# Mutations in a minibinder modelled against a Flavobacteriaceae lipocalin-like protein

Target, a lipocalin-like protein from Flavobacteriaceae: MTRFIPWFLVLIFILPLKAQEKDCPCCSAVYQAFDFWIGSWEVTNKDGTLAGTNTITRVEDGCALREEWQSANGTFTGTSLNYYDKAKGQWKQLWVDNSGNHLDLSGNPVQNGMILSSAPFRRQDGKLYVNRISWTANPDGSVRQLWELLQNEEVTAVIFDGLYRQKKSGTDE

Starting binder, a 74-residue minibinder: SLTEEEEDELIDKVLEANGVKDEEELIARVADDDDDDDDKAAKVKSTLKKIAREYKNDPIALYFALQDFLESLN

Computed backbone of the complex, before any changes:
């Protein structure tokens, strides 16, 4: 009566695990590196005023994140698609808004966050600039988004500094 | 609503982010020894204030709207 149970239990646990691993193209850790940004957010400026709302959802079975931004007065909106480019080994974002602007960003996760940057671009002063956007996942579940303009690897301006907090349940209804 | 001082400070900050030192530099760019320079300067000031009032709490839209306006002056 001492060793009859182990035979069948071991076989059962092995089979299901192998099948699940084959059916998830975007389940490895690198595809989840931006998941801290998933949510329905109210976003405030540094002075505490409302900047807007942002909804980030997982799409394409976890292979991408879709952003939907709306400014506080509702007149400015934008969307982005965010995905890991395995061939280049980096995350990418394409932003497009209802004024016809676009940003094309690339980069990689950092500890507790993500940093994406544009290619260099030239302004009317003849100098080269880079857009850099940083997301920081805070321990309390909030996210800071900082958009900086760089010249010669030095910050020359802060375009946006926003704090994301999850919306209360039922406020969207 | 913004006070006039708060509007001017916001405009100068966003102009700097767009590669223009301040409102005075922008007015000098458009007021290029022409007979109608005072009229052009007044239109620039009016447009900057309209943009600042419309987007005072939306720094992303403000940055882009000002960028579009600056490009239209070329």
């Amino acid at each position: 009566m001492t060793r009859f149970i182990p035979w069948f239990l071991v076989l059962i646990f092995i089979l299901p695990l192998k099948a699940q691993e084959k059916d998830c193209p975007c389940c490895s850790a690198v595809y989840q590196a931006f998941d801290f940004w998933i949510g329905s957010w109210e976003v405030t400026n540094k002075d505490g005023t409302l900047a807007g709302t942002n909804t980030i959802t997982r799409v394409e079975d976890g292979c991408a994140l879709r952003e939907e931004w709306q400014s506080a007065n509702g007149t400015f909106t934008g969307t982005s698609l965010n995905y890991y480019d395995k061939a280049k080994g980096q995350w990418k974002q394409l932003w497009v808004d209802n004024s016809g602007n676009h940003l094309d960003l690339s980069g990689n996760p950092v500890q507790n966050g993500m940093i994406l940057s544009s290619a260099p671009f030239r302004r009317q002063d003849g100098k080269l600039y880079v857009n850099r956007i940083s997301w920081t996942a805070n321990p309390d579940g909030s996210v800071r988004q900082l958009w900086e303009l760089l010249q010669n690897e030095e910050v020359t301006a802060v375009i946006f500094d926003g704090l994301y907090r999850q919306k209360k349940s039922g406020t969207d209804e | 609503s913004l006070t006039e001082e708060e509007e001017d400070e916001l405009i100068d900050k966003v102009l700097e982010a767009n590669g223009v030192k301040d409102e005075e530099e922008l007015i000098a760019r458009v007021a290029d020894d022409d007979d109608d320079d005072d009229d052009k300067a007044a239109k620039v000031k009016s447009t900057l204030k309209k943009i600042a009032r419309e987007y005072k709490n939306d720094p992303i839209a403000l940055y882009f709207a000002l960028q579009d306006f600056l490009e239209s002056l070329n």

The site is formed by target strands bearing the aromatic residues W69, F76, W147 and F160, with polar residues such as N45, S71, N73 and R123 nearby. The starting binder meets it mainly through helix 4 and the preceding loop, while helices 1 and 2 reach target R123 and Q124. All structures and binding outcomes here come from computed models, not measurements.

Each trial mutates the baseline, meaning the best design so far, and is compared with it. Mutations always refer to the binder.

## Trial 1: N18L/E25D/N74Q

N18, in helix 1, makes a backbone hydrogen bond to target R123. E25, in helix 2, has no persistent target contact, and the C-terminal N74 only grazes target Q124.

Predicted affinity increases greatly, and this design becomes the baseline. L18 merely brushes R123, which now hydrogen-bonds to binder Q67, and D25 stays out of contact. Q74 lies against Q124 and hydrogen-bonds to it, plausibly because glutamine reaches farther than asparagine. The new polar contacts may contribute, but no single mutation can be credited.

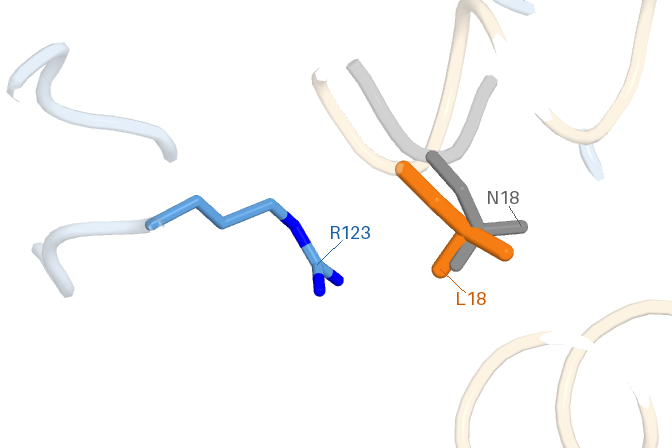
N18L beside target R123, with the old side chain in gray, the new one in orange and target residues in blue. In every panel, a dashed line is a polar contact in that particular model; the text follows the consensus of the predictions, so the two can differ.

## Trial 2: L18S

A small polar residue replaces L18, which has only marginal contact with target R123. The modelled interaction gets weaker, so leucine stays.

S18 forms a backbone hydrogen bond to R123, but the pose shifts. Binder Y63 trades its hydrogen bond with R123 for one with target N131, and binder N57 and P59 lose target N45. New contacts with target D125 and W95 apparently do not compensate. Leucine may help maintain the more favorable pose.

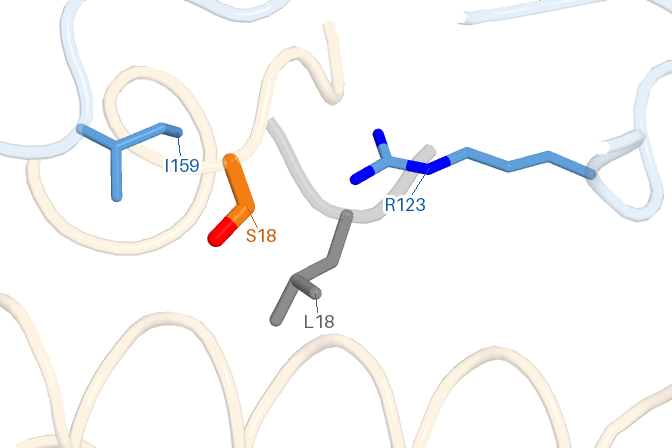
L18S with target R123 and I159.

## Trial 3: D58T

D58, in the loop just before helix 4, rests against target S71 and hydrogen-bonds to it. With threonine here, predicted affinity decreases sharply, and the baseline is unchanged.

T58 touches target S71 and A72 without that hydrogen bond, while binder A17 gains a backbone bond to target R123. The aspartate carboxylate is probably the better partner for the serine hydroxyl. Aspartate also commonly caps the start of a helix, although threonine can do so too.

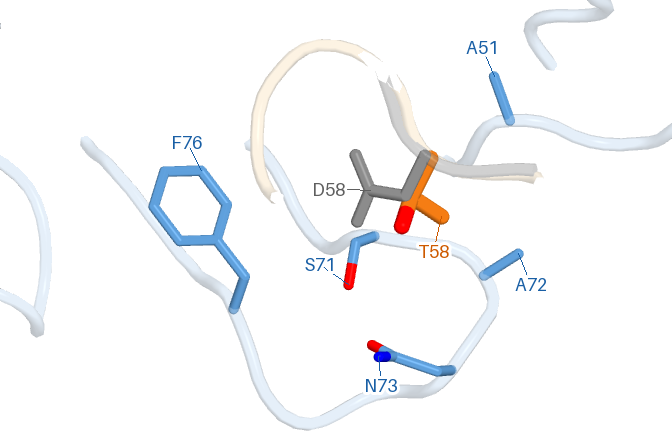
D58T with target A51, S71, A72, N73 and F76.

## Trial 4: L18D

This mutation puts a negative charge in place of L18, at the fringe of target R123. The modelled interaction becomes much weaker, and the mutation is discarded.

D18 lies against R123 and forms a salt bridge, while binder Y63 loses its hydrogen bond to that arginine. The aspartate may draw R123 away from helix 4, so that an attractive charge pair comes at the expense of an existing contact.

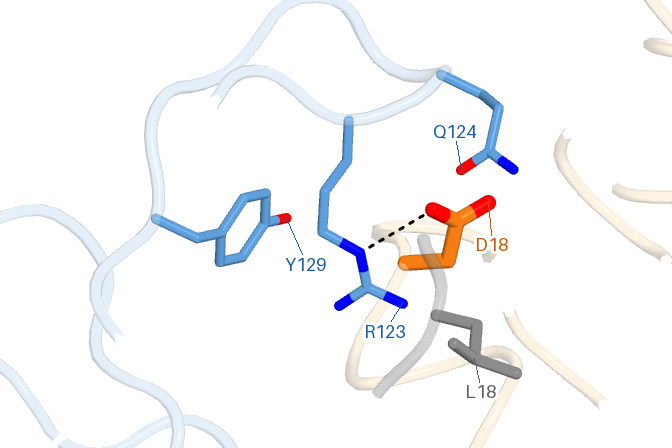
L18D with target R123, Q124 and Y129.

## Trial 5: F64L

F64, in helix 4, sits against target F76, N101, L103 and W147. Exchanging it for leucine brings a large decrease in predicted affinity, so phenylalanine is retained.

L64 keeps N101 and W147 and picks up target W95, but loses F76 and L103. Both side chains are hydrophobic, which suggests that the size and flat shape of the phenyl ring matter for spanning this patch.

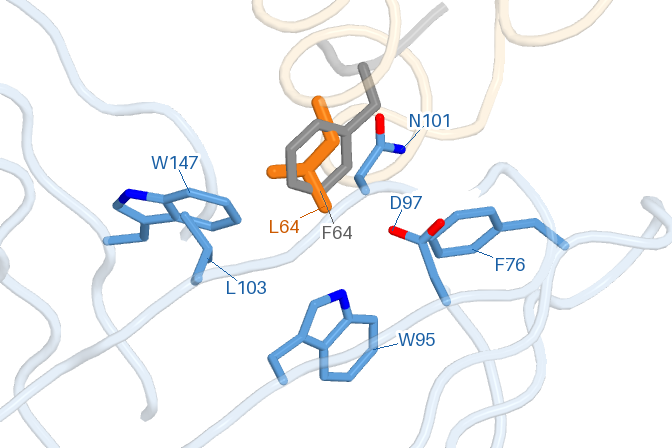
F64L with target F76, W95, D97, N101, L103 and W147.

## Trial 6: L18M/E54K/Q67N

L18 lightly touches target R123, and Q67, in helix 4, hydrogen-bonds to it. E54, in helix 3, skims target N73 and T75. The triple mutant has a far weaker modelled interaction and is not carried forward.

M18 presses against R123 and makes a backbone hydrogen bond to it, K54 has no lasting contact, and binder L70 gains a backbone bond to target Q124. The shorter N67 only just reaches R123. Losing that hydrogen bond could be costly, but its effect cannot be separated from the other changes.

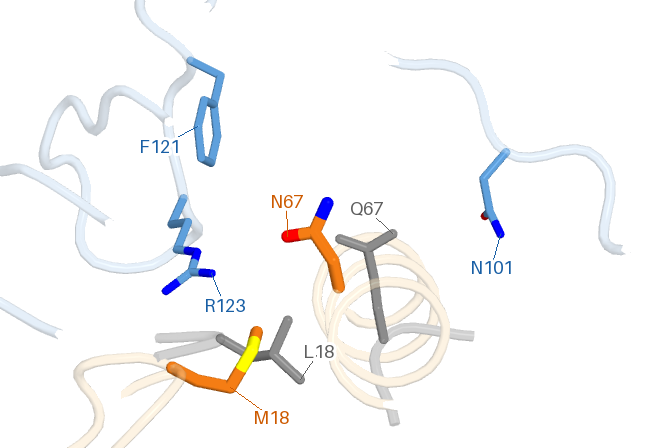
Q67N and L18M with target N101, F121 and R123.

## Trial 7: D68N

D68, in helix 4, makes glancing contact with target S99 and N101. On changing its carboxylate to an amide, predicted affinity increases, and the mutant becomes the new baseline.

N68 hydrogen-bonds to N101. Asparagine is about the size of aspartate but can donate as well as accept hydrogen bonds, which probably suits the target amide. Removing a charge near the hydrophobic patch may also lower the cost of shedding water.

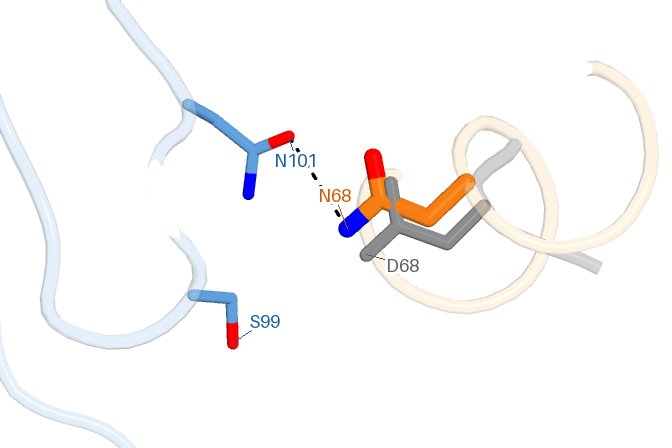
D68N with target S99 and N101.

## Trial 8: D22S/E54K/N57H

The loop residue D22 has no stable target contact. In the current baseline, E54 and the loop residue N57 make backbone hydrogen bonds to target N73 and N45, respectively. Predicted affinity is essentially unchanged, and the baseline stands.

Both backbone bonds survive, as they can when the main chain stays in place. K54 adds contact with target T75 and H57 with target T49, to no evident net benefit, while S22 makes none.

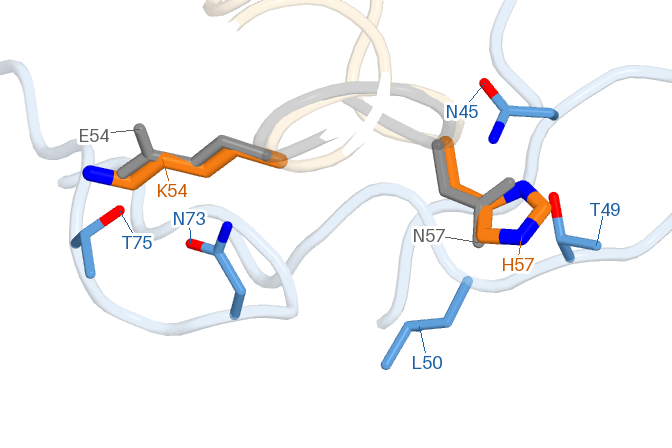
N57H and E54K with target N45, T49, L50, N73 and T75.

## Trial 9: A17V/D58T/I60Y

A17, in helix 1, lightly contacts target R123, Y129, L149, A157 and I159. D58 hydrogen-bonds to target S71, and I60, in helix 4, nestles among target W69, F76, W147 and F160. The modelled interaction weakens greatly, and none of the mutations is kept.

V17 remains marginal, and T58 again lacks the bond to S71. Y60 retains F76 and W147, reaches target W95 and hydrogen-bonds to target Q145, but leaves W69 and F160. The binder's contacts with target N45 and its backbone bond to N73 also disappear. Tyrosine may be too bulky here, although D58T alone already causes a large predicted loss.

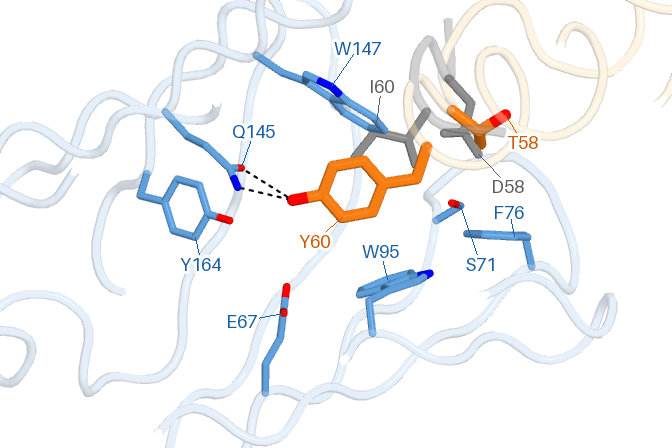
I60Y and D58T with target E67, S71, F76, W95, Q145, W147 and Y164.

## Trial 10: D25E/K56R/Q67E

Neither D25 nor the loop residue K56 consistently touches the target, whereas Q67 hydrogen-bonds to target R123. The modelled interaction is about as strong as before, so the baseline remains.

Binder E25 and R56 stay out of contact, and binder E67 forms a salt bridge with R123. Glutamate has the same reach as glutamine and seems able to fill its role, with no clear advantage from the charge in this combination.

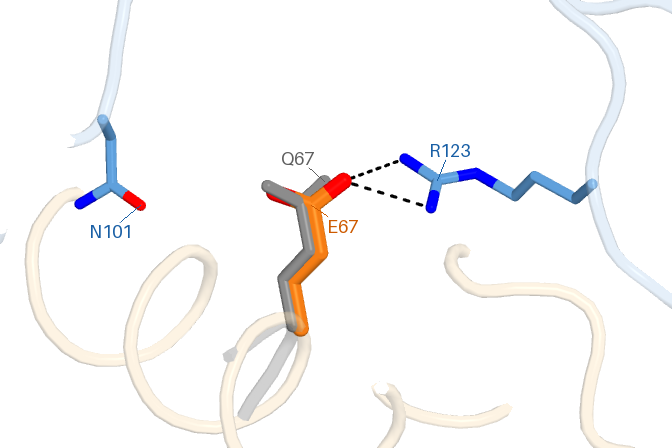
Q67E with target N101 and R123.

## Trial 11: E54Q/Y63W/Q74N

E54 makes a backbone hydrogen bond to target N73, and Q74 rests on target Q124. Y63, in helix 4, hydrogen-bonds to target R123 and lies against target W147, L149 and I159. A steep decrease in predicted affinity follows, and the mutations are dropped.

Q54 and N74 have no sustained contacts. W63 keeps W147 and I159 and gains target F121, but loses L149 and the bond to R123. Binder N57 also loses its backbone bond to target N45, while new contacts appear elsewhere, including a salt bridge from binder R29 to target D125. The missing tyrosine hydroxyl is a plausible cause, though it is not isolated.

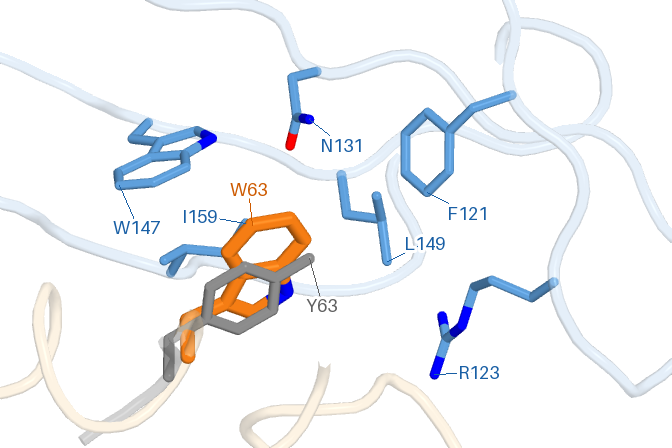
Y63W with target F121, R123, N131, W147, L149 and I159.

## Trial 12: K45E

This mutation reverses the charge of binder K45, a helix 3 residue with no regular target contact. Predicted affinity holds roughly level, and the baseline is kept.

E45 does not engage the target either, which likely explains the tolerance. Target Q124 loses contact with binder Q74 and gains a hydrogen bond from binder R29.

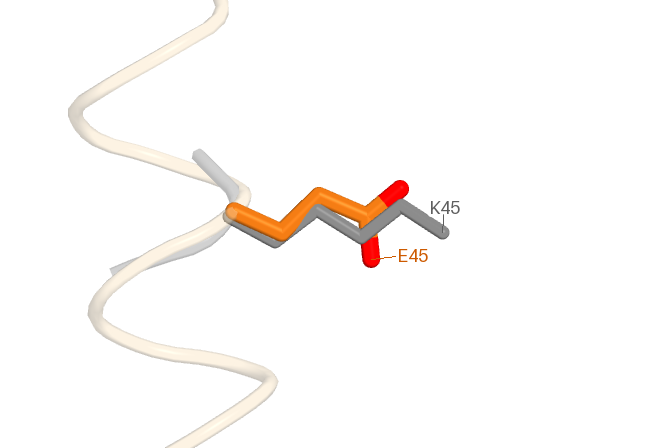
K45E, with no target residue close enough to be drawn.

## Trial 13: L18F

An aromatic ring replaces L18, which just grazes target R123. The modelled interaction gets much weaker, and leucine again stays.

F18 lies against R123, and binder A17 gains a backbone hydrogen bond to it. These added contacts do not explain the loss. Together with the serine and aspartate variants, however, they suggest that engaging R123 more closely from position 18 is unhelpful.

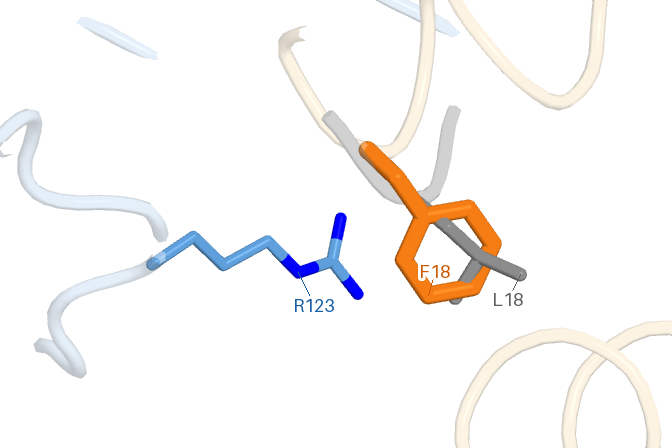
L18F with target R123.

## Trial 14: N57E

N57 hydrogen-bonds through the backbone to target N45. Predicted affinity decreases with glutamate, so the mutation is set aside.

E57 preserves the bond, leaving no change in contacts to account for the result. Since histidine is tolerated in trial 8, the added negative charge beside binder D58 may be responsible.

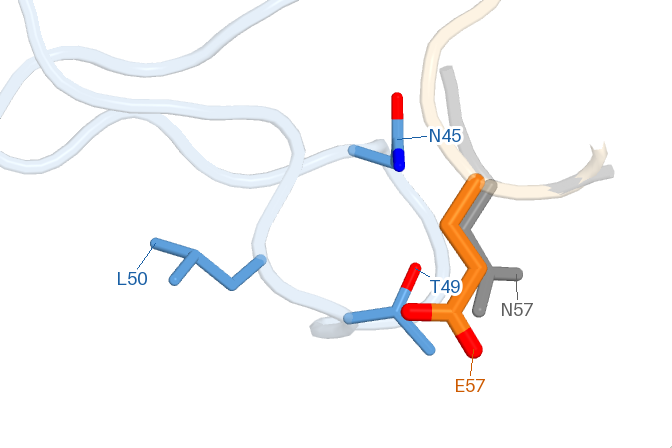
N57E with target N45, T49 and L50.

## Trial 15: G19W/N57H/F64W

The loop residue G19 lies at the edge of target R123, D125 and Y129. N57 has its backbone bond to target N45, and F64 contacts target F76, N101, L103 and W147. The modelled interaction is far weaker, and the baseline does not change.

W19 settles against target Y129 and T156, H57 keeps its bond and adds target T49, and W64 has the same partners as F64. However, the hydrogen bonds from binder E54, Y63 and N68 to target N73, R123 and N101, respectively, are lost. Either bulky tryptophan could be displacing these polar contacts.

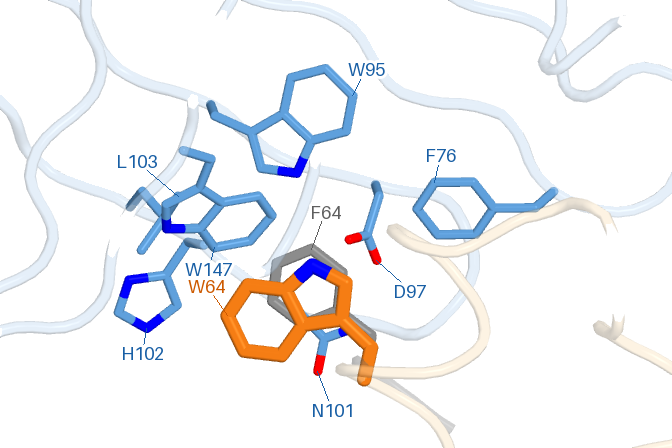
F64W with target F76, W95, D97, N101, H102, L103 and W147.

## Trial 16: N68Y

Tyrosine replaces N68, the hydrogen-bond partner of target N101. Predicted affinity decreases, and asparagine is retained.

Y68 finds no consistent target contact. Its hydroxyl probably lies too far from the helix to reproduce the bond. Alongside the aspartate comparison, this points to a short, neutral amide as the best fit.

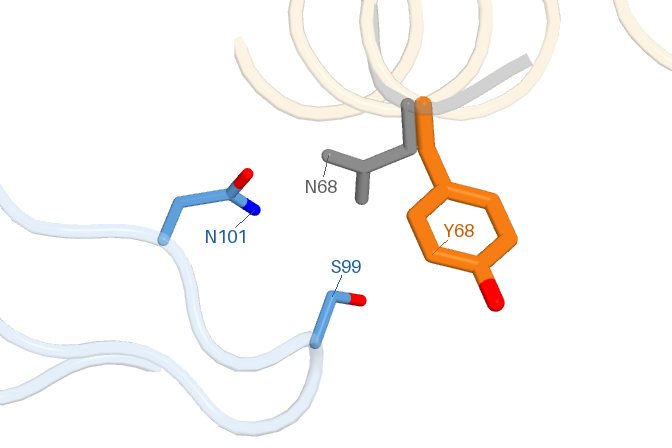
N68Y with target S99 and N101.

## Trial 17: E54K

E54 makes a backbone hydrogen bond to target N73. Reversing its charge leaves the modelled interaction much the same, and the baseline stands.

K54 keeps the bond, suggesting that side-chain charge matters little here. The large predicted loss in trial 6 is therefore more likely due to L18M, Q67N or the combination.

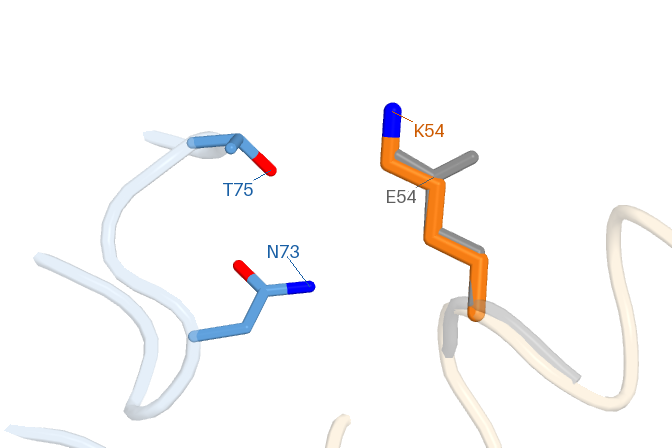
E54K with target N73 and T75.

## Final design

The best design is that of trial 7, carrying N18L/E25D/D68N/N74Q. Its predicted affinity is far higher than that of the starting binder, and its interface is modelled with confidence.

Final binder: SLTEEEEDELIDKVLEALGVKDEEDLIARVADDDDDDDDKAAKVKSTLKKIAREYKNDPIALYFALQNFLESLQ

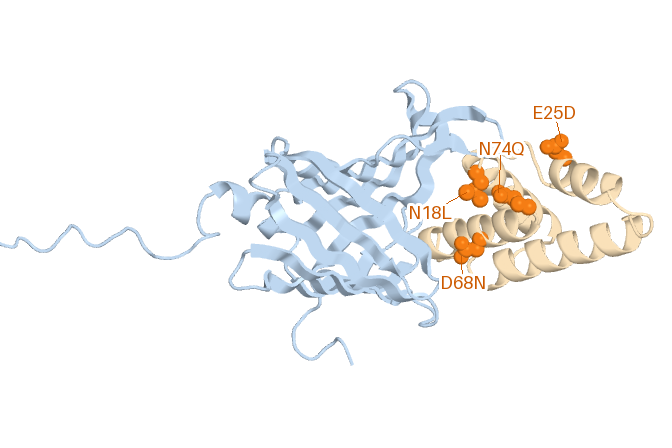
The final complex, with the target in pale blue, the binder in pale orange and side chains that differ from the start as orange spheres.

## What the predictions favor

The predictions favor a closely fitted hydrophobic face on helix 4. Binder P59, I60, A61, Y63 and F64 cover a target surface that includes W69, F76, L103, W147, I159 and F160. Phenylalanine is preferred over leucine at position 64. Designs with bulkier aromatics at 60, 63 or 64 also fare poorly, although each carries other mutations.

Around this face, the favored polar partners are binder D58 for target S71, N68 for target N101, and Y63 and Q67 for target R123. Glutamate at 67 appears to be an acceptable alternative. Binder positions 54 and 57 contribute backbone bonds to target N73 and N45, and the charge at 54, like that at the noncontacting position 45, can be reversed with little predicted effect.

At binder position 18, leucine with only light contact to R123 is favored over serine, aspartate and phenylalanine. The predictions also argue against threonine at 58, glutamate at 57 and aspartate or tyrosine at 68. More generally, they favor preserving the fit and hydrogen bonds of helix 4 and its preceding loop over adding contacts at the periphery.